# Side chains at the interface of a minibinder and a Pseudomonas nuclease-family protein

The target was a PD-(D/E)XK nuclease superfamily protein from Pseudomonas, or possibly one domain of it: MTILTDADNVTRIITADGYFEDNATSFFSLRAYSHFVEITEKALQKAIHLLEANPRFLQVGEDDITNMICVAMRMAGINVEHDSMEGGHADLVVKNVRYKWLAEAKIKDDSYDYGWLWDGFMQLTERYATNTAGNNRAGFLVYIKQPNSKRVMKRWQDRMSEAEGYRFSFADSDFPLSFKSTHEHTRSGENCDVTHFSLSAYFQPVV

The starting design was a 70-residue minibinder: NGSKQARQFFQLLLDMEQARMDYRRDVAENGYSDEEKAEKKRQAKQKLADMRIDFAREIDREIAEERRRQ

Predicted starting complex, target first:
Amino acid sequence: MTILTDADNVTRIITADGYFEDNATSFFSLRAYSHFVEITEKALQKAIHLLEANPRFLQVGEDDITNMICVAMRMAGINVEHDSMEGGHADLVVKNVRYKWLAEAKIKDDSYDYGWLWDGFMQLTERYATNTAGNNRAGFLVYIKQPNSKRVMKRWQDRMSEAEGYRFSFADSDFPLSFKSTHEHTRSGENCDVTHFSLSAYFQPVV
Amino acid sequence: NGSKQARQFFQLLLDMEQARMDYRRDVAENGYSDEEKAEKKRQAKQKLADMRIDFAREIDREIAEERRRQ
């Protein structure tokens, strides 16, 4: 049966002492948009890591996973909201007194082609993001419910590079299996910079 | 019954968030000394540890019970 118990995974959640740190004032948030985004992305990746350690509990829908992410990020002191209602809001909204960061999430499993991810990416970058100075960076979360998350993220990047009418540049990300994309936003002409995050949610019980 | 356990896990996350918020409110509303704040933080951490231990034991018990029925 399970060699590792789910108690071990929940224990890893608790050892993140950052839940009790006072984040009321962050020196980085007060000085630069890039610091705000960096703190946000690091908190998101930490939430992703916590969930990936607990895949038994991720066999739920997209909105449920996103809610778990938001709670984990709020426990780290990040002001984040999940908007599950249709029309005009991204799945995740992170704010401080000066800046906002938006993200969209989509499930990828064997029953969805990469067009589903592309539709979500277009909603994020064309419909929700304003792509103005101090608001040109966003996140795209891929909740992967099939084996081989590395392959999924690579094929997603390939699908983006095949998109007609778009010219993307891609860069490595410091986060596992993640990458960055940049393209010129149609409305503003400014660069739209997106970090693509991988969340491995595949679960197959052993014996 | 993965859906039930997923709801239990989400409820644990919510309860932990509430416990953290309760701790922050307590410290913000009361003029505790630095030593008192450190003790309140330790107590809050212990409360979270107890919550996660209880959750893990409940999940392990539920898995064991499911196996006996099969």
């Amino acid at each position: 049966m399970t060699i590792l118990t789910d108690a071990d995974n929940v224990t890893r959640i608790i050892t993140a002492d950052g839940y009790f740190e006072d984040n009321a004032t962050s020196f980085f948030s007060l000085r630069a948009y890039s610091h705000f985004v960096e703190i946000t992305e690091k908190a998101l990746q930490k939430a992703i890591h916590l969930l990936e350690a607990n895949p038994r509990f991720l066999q739920v829908g997209e909105d449920d996973i996103t809610n778990m992410i938001c709670v984990a990020m709020r426990m780290a002191g990040i002001n984040v909201e999940h908007d599950s209602m249709e029309g005009g809001h991204a799945d995740l909204v992170v704010k401080n007194v000066r800046y906002k960061w938006l993200a969209e999430a989509k499930i990828k499993d064997d029953s969805y082609d990469y067009g589903w991810l592309w539709d979500g990416f277009m909603q994020l970058t064309e419909r929700y993001a304003t792509n103005t100075a101090g608001n040109n960076r966003a996140g795209f979360l891929v909740y992967i419910k099939q084996p081989n998350s590395k392959r999924v993220m690579k094929r997603w990047q390939d699908r983006m590079s095949e998109a007609e009418g778009y010219r993307f540049s891609f860069a490595d990300s410091d986060f596992p299996l993640s990458f960055k994309s940049t393209h010129e936003h149609t409305r503003s002409g400014e660069n739209c910079d997106v970090t693509h995050f991988s969340l491995s949610a595949y679960f197959q019980p052993v014996v | 019954n993965g859906s039930k356990q997923a709801r239990q896990f989400f409820q644990l996350l919510l309860d932990m968030e509430q416990a953290r918020m309760d701790y922050r409110r307590d410290v913000a509303e009361n003029g505790y000394s630095d030593e008192e704040k450190a003790e309140k933080k330790r107590q809050a951490k212990q409360k979270l540890a107890d919550m996660r231990i209880d959750f893990a034991r409940e999940i392990d018990r539920e898995i064991a019970e499911e196996r006996r029925r099969q």

The site was mostly helical. Binder helix 1 ran across target F57, M68, V71 and M75 toward target Y19 and F20. Helix 2 ran back from target F20, past target I14 and T11, to target F57 and R56.

All structures and effects described here were computed, and none was confirmed by experiment. Each variant was compared with the baseline, the best design up to that point. Residues belong to the binder unless marked as the target's.

## The middle of helix 1 and the patch around target F20

E17L replaced a glutamate that lay against target V71 and M75 and formed a salt bridge with target R74. The variant was predicted to bind more tightly than the starting design and became the baseline. L17 touched the same target residues without the salt bridge, and binder L14 gained contact with target V71. Leucine probably suited this largely nonpolar patch better than a carboxylate, which is costly to shield from water.

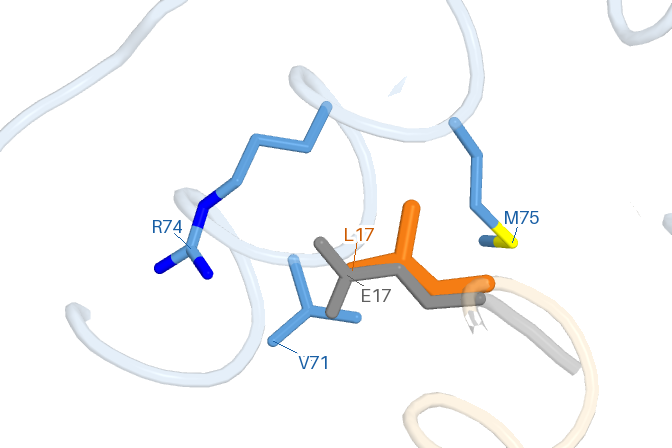
E17L, with the old side chain in gray, the new one in orange, and target V71, R74 and M75 in blue. The close-ups each come from a single predicted structure, whose polar contacts are dashed; the description keeps to bonds found in a majority of the models.

K45R changed a lysine that paired with target D17 and rested on target F20. Predicted affinity was neither gained nor lost, so K45 stayed. Arginine kept the ring contact but lost the salt bridge, while binder L48 reached target Y19. The charge pair may have contributed little.

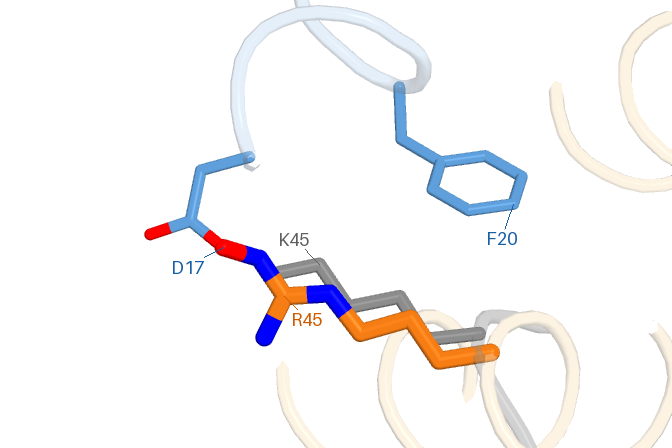
K45R beside target D17 and F20.

L13F put an aromatic ring in place of a leucine touching target M68. The computed verdict was a large loss, and the edit was dropped. The complex could not be modelled reliably, but a plausible explanation was that the ring did not fit the space leucine had filled.

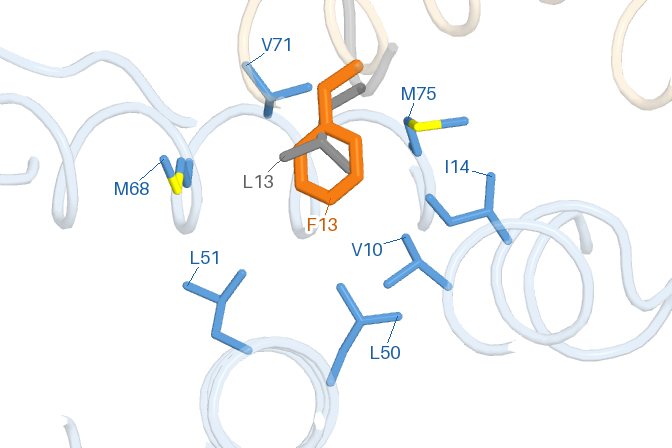
L13F among target V10, I14, L50, L51, M68, V71 and M75.

F10L, L12G, R20P and R24H came together. F10 had contacted target N67, M68 and V71, and L12 had grazed target V10. R20 had hydrogen-bonded to the backbone of target Y19, E21 and M75, and R24 had paired with target D22. Recognition was predicted to deteriorate sharply, and the baseline stood. No trustworthy arrangement emerged. Proline and glycine both tend to destabilize helices, although no single edit could be blamed.

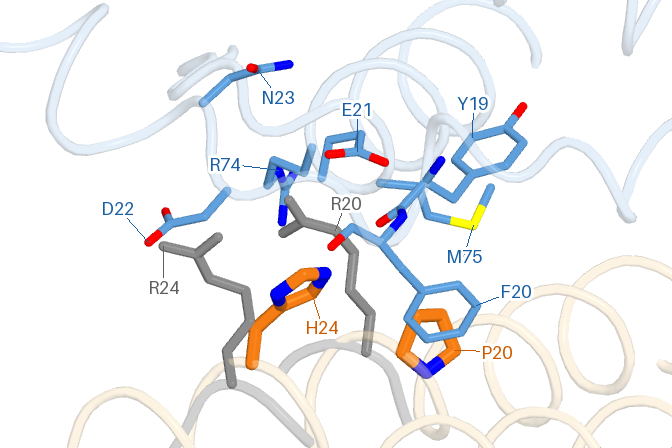
R24H and R20P laid onto the earlier design's pose, near target Y19, E21, D22 and M75.

L48V shortened a side chain resting on target F20. In the prediction, this amounted to no real change from the baseline, which kept L48. Valine still reached the ring, suggesting that a smaller nonpolar group sufficed. The salt bridge from binder K45 to target D17 again disappeared without evident cost.

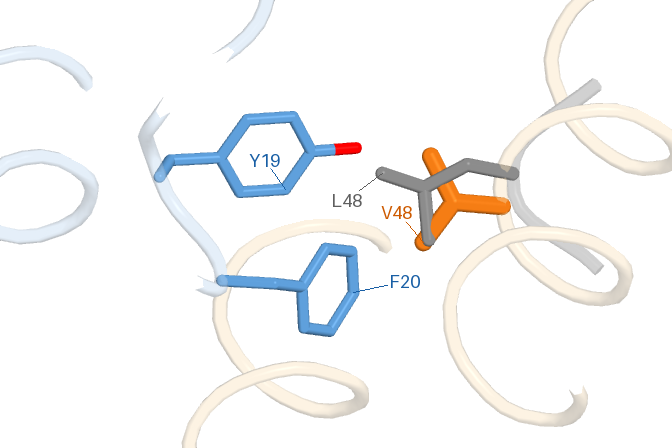
L48V beside target Y19 and F20.

## Both helices, from target F57 to target F20

The next variant combined F9L, M16R, F55L and D60T. F9 and F55 had both met target V10 and F57, with F9 also touching target N54 and M68. M16 had contacted target I14, while D60 had only brushed target T5 and A7. As modelled, this looked like a far worse binder and was set aside. Its placement was uncertain. Removing the rings, or bringing a charge beside target I14, could have been responsible.

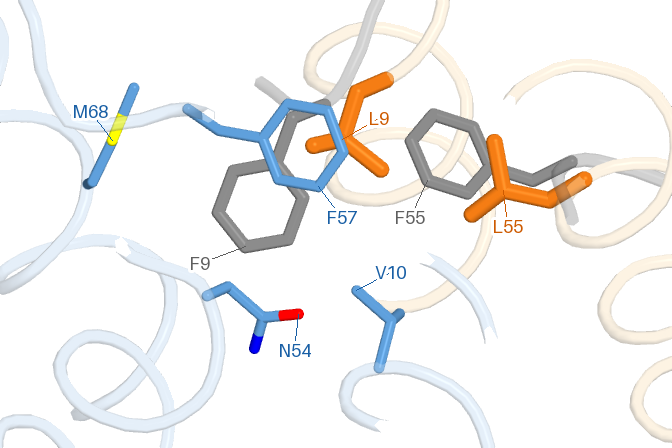
F9L and F55L laid onto the earlier design's pose, with target V10, N54, F57 and M68.

A6I, L14D, I59R and D60V were also made jointly. A6 and I59 had sat against target F57, L14 against target V71, and D60 at the fringe of target T5 and A7. The variant was expected to bind much less tightly than the baseline and was not kept. With no dependable structure, crowding at position 6 and new charges on nonpolar surfaces remained only possible causes.

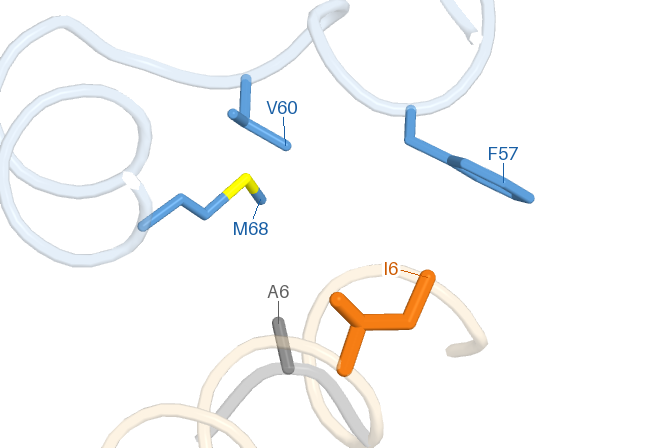
A6I near target F57, V60 and M68.

Y23F removed the hydroxyl from a ring lying against target F20. As a result, computed affinity neither rose nor fell appreciably, and Y23 was retained. Phenylalanine made the same contact, so the hydroxyl appeared dispensable.

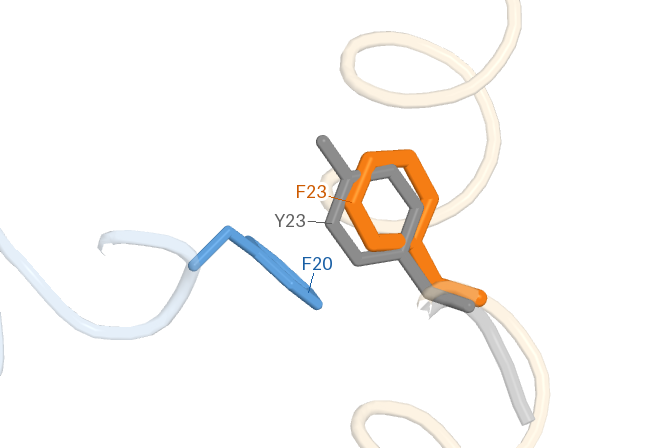
Y23F next to target F20.

M16E, R20Y, K45R and L48S formed another set. M16 had touched target I14, and R20 had bonded to the backbone of target Y19, E21 and M75. K45 and L48 had flanked target F20, with the lysine also pairing with target D17. The predicted verdict was a heavy loss, leaving the baseline in place. The binder could not be positioned with confidence. Since K45R alone had been neutral, suspicion fell on the other edits, which made nonpolar contacts polar and removed a hydrogen-bonding arginine.

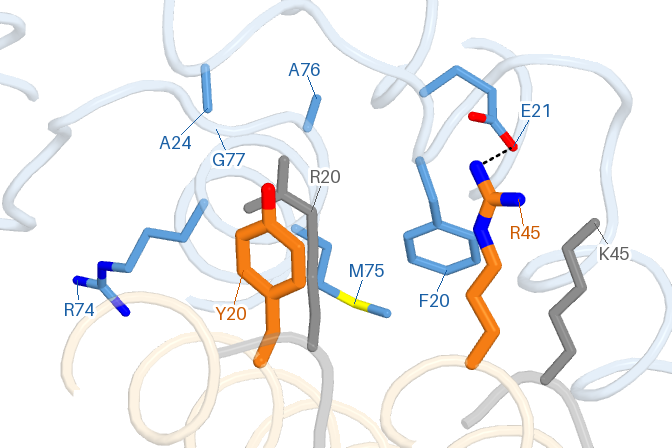
R20Y and K45R, with target residues including F20, E21, R74 and M75.

L13I exchanged the leucine against target M68 for its isomer. With this edit, modelled recognition deteriorated greatly, so L13 stayed. No reliable contacts could be read. Isoleucine branches closer to the backbone, and together with L13F the result suggested that this position needed leucine's shape as well as its hydrophobicity.

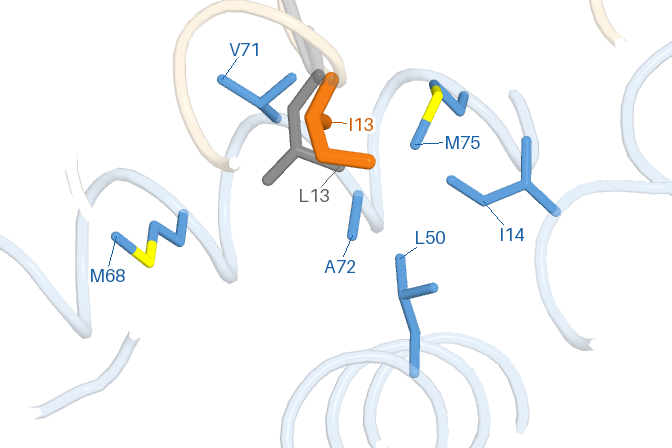
L13I laid onto the earlier design's pose, among target I14, L50, M68, V71, A72 and M75.

## Helix 2 beside target R56 and F57

F55I replaced a ring that contacted target V10 and F57. The prediction showed a large regression from the baseline, and F55 was kept. The variant had no well-defined placement. Isoleucine may have lacked the reach and flat face needed to span those target residues.

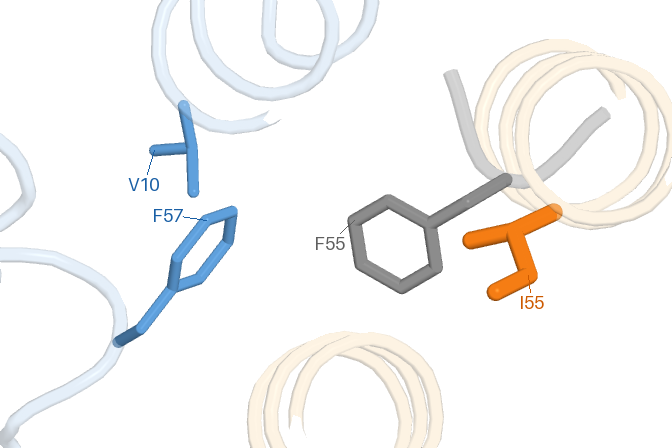
F55I with target V10 and F57.

I63W enlarged a residue that leaned on target R56. The variant looked like a worse binder in the model and was discarded. Tryptophan touched target I3 instead, and binder A6 lost contact with target F57. The bulky ring probably disturbed the seating of this end of the binder.

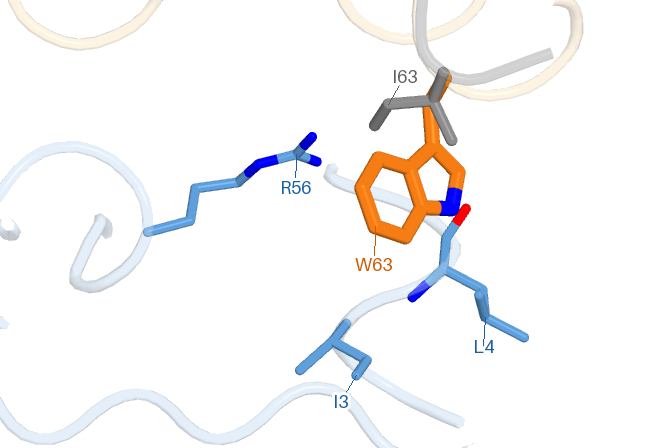
I63W near target I3, L4 and R56.

I59W introduced the same large ring where isoleucine had met target F57. This variant was predicted to bind far less tightly, and I59 remained. Its geometry was too uncertain to interpret, though the result was consistent with a snug space suited to a moderately sized nonpolar residue.

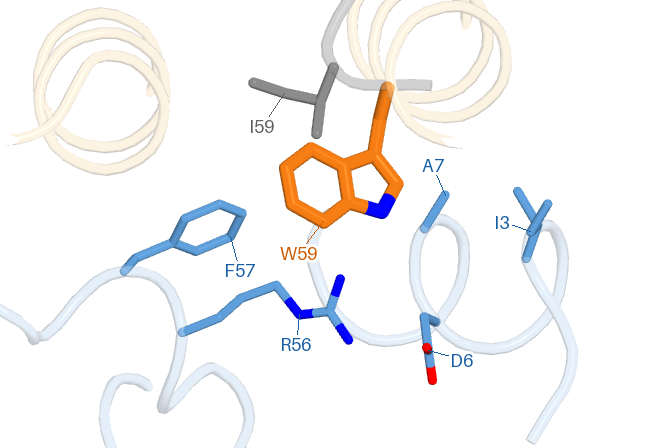
I59W with target I3, D6, A7, R56 and F57.

## The surface around target I14 and Y19

M16T placed a short, polar side chain where methionine had touched target I14. Predicted affinity was gained, and the variant, carrying E17L and M16T, became the baseline. T16 contacted target I14, Y19 and M75, and its backbone hydrogen-bonded to target Y19. Binder R20 added a bond to the backbone of target R74, and binder L48 reached target Y19. The smaller residue may have let the surfaces settle closer.

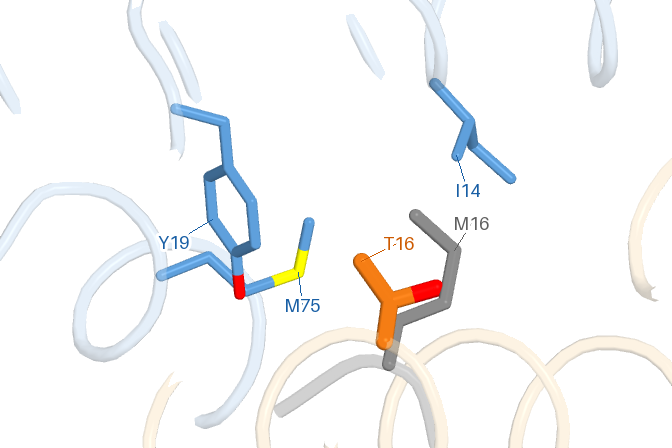
M16T among target I14, Y19 and M75.

T16L then replaced that threonine, which sat among target I14, Y19 and M75. The computed verdict was a loss, so the baseline kept T16. Leucine preserved the target I14 contact and the backbone bond but no longer nestled against target Y19 and M75. Binder R20 lost its bond to target R74, although binder R24 gained a salt bridge with target D22. In this setting, a compact residue seemed to fit better.

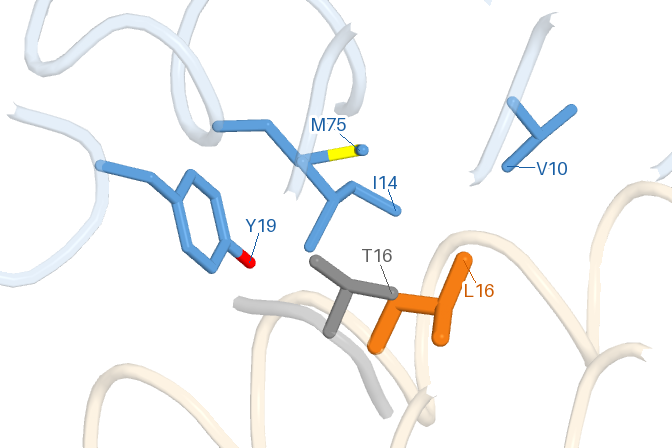
T16L with target V10, I14, Y19 and M75.

## The rim and centre of the interface

G2L, T16L, R20I and R52Y were made together. G2 had lacked any lasting contact, and T16 had touched target I14, Y19 and M75. R20 had bonded to the backbone of target Y19, R74 and M75, and R52 had lain along target T11, I14 and T15. Recognition was predicted to improve, and all four edits entered the baseline.

The binder shifted on the target. L2 reached target R56, Q59 and F203, L16 met target I14 and M75, and I20 lay against target Y19 and M75. Y52 contacted target A7, V10 and T11 and hydrogen-bonded to target N54. Binder R24 took over the backbone bonds to target Y19 and M75, while binder K41 switched its salt bridge from target E21 to target D17. Added nonpolar contact may have helped, but no edit could be credited separately. T16L, unfavorable alone, was either outweighed or better accommodated in the new pose.

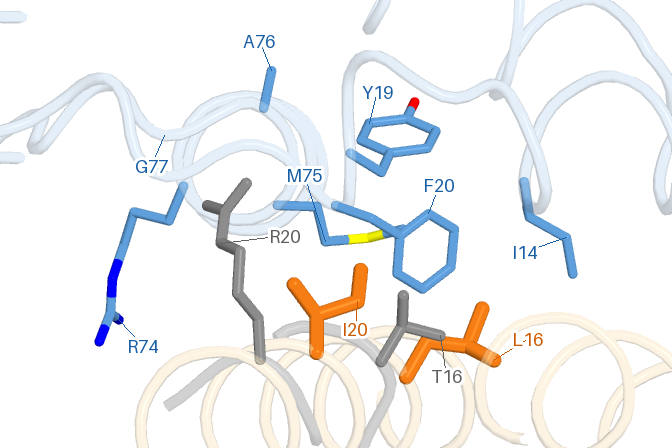
R20I and T16L, with target residues including I14, Y19, F20 and M75.

V27I, Y32F, A49T and I53A altered the periphery. V27 and Y32 had made no persistent contact, A49 had touched target T11, and I53 had skimmed target L4 and T11. Predicted binding was essentially unchanged, and the edits were not adopted. T49 still met target T11, and A53 remained just within reach of target L4. Binder R24 lost its bond to target E21, binder K41 its salt bridge with target D17, and binder Y52 its contact with target T11, all apparently at little net cost.

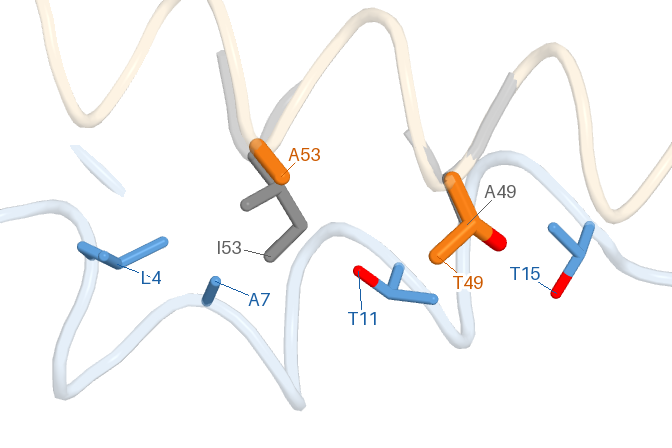
A49T and I53A near target L4, A7, T11 and T15.

F9Y, I20W, K45Y and I63Q spanned the site. F9 had contacted target L51, F57 and M68, I20 had met target Y19 and M75, and I63 had touched target R56. K45 had bonded to the backbone of target T15 and paired with target D17. The modelled variant looked like a much worse binder and was rejected. Y9 lost target L51, W20 moved to target F20, Y45 lacked the lysine's polar bonds, and Q63 hardly reached target R56. Binder L2 and Q5 also lost their interactions with target R56. The damage seemed widespread and could not be assigned to one edit.

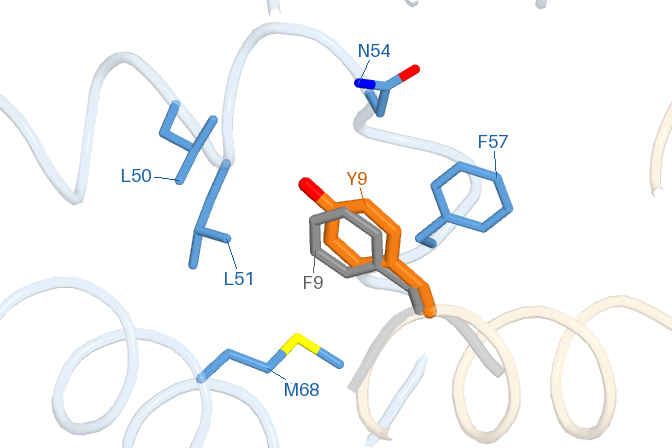
F9Y among target L50, L51, N54, F57 and M68.

## The whole interface

The best design carried G2L, M16L, E17L, R20I and R52Y relative to the start. Its interface was modelled with confidence, and it was predicted to bind far better than the starting design.

Its sequence was: NLSKQARQFFQLLLDLLQAIMDYRRDVAENGYSDEEKAEKKRQAKQKLADMYIDFAREIDREIAEERRRQ

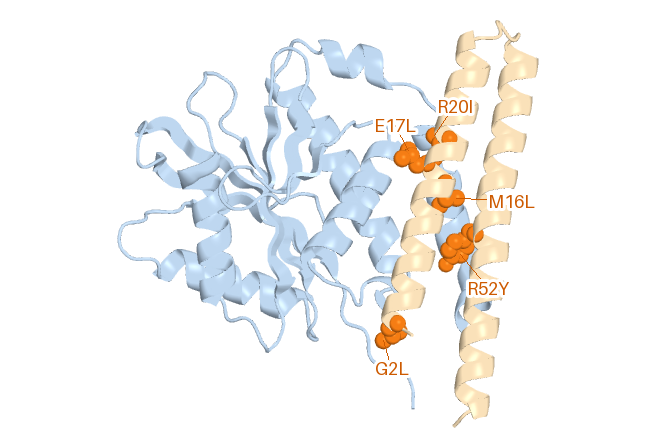
The final complex, with the target in pale blue, the binder in pale orange, and side chains that differ from the start as orange spheres.

The predictions favored a continuous, closely fitted nonpolar face. On helix 1, F9, F10, L13, L14 and L17 covered the surface formed by target F57, M68, V71 and M75. Leucine was preferred to glutamate at position 17, and to phenylalanine or isoleucine at 13. On helix 2, the preferred residues beside target F57 and R56 were an aromatic F55 and the moderately sized I59 and I63.

Position 16 favored threonine when changed alone, whereas L2, L16, I20 and Y52 were favored as a group, with R24 supplying hydrogen bonds to the target backbone. Around target F20, conservative edits at binder positions 23, 45 and 48 were tolerated, and individual salt bridges seemed to matter little. The predictions argued against reshaping L13, shrinking F55, or placing tryptophan at 59 or 63. Less directly, the combined variants warned against charges on the nonpolar face and against proline or glycine in the middle of helix 1.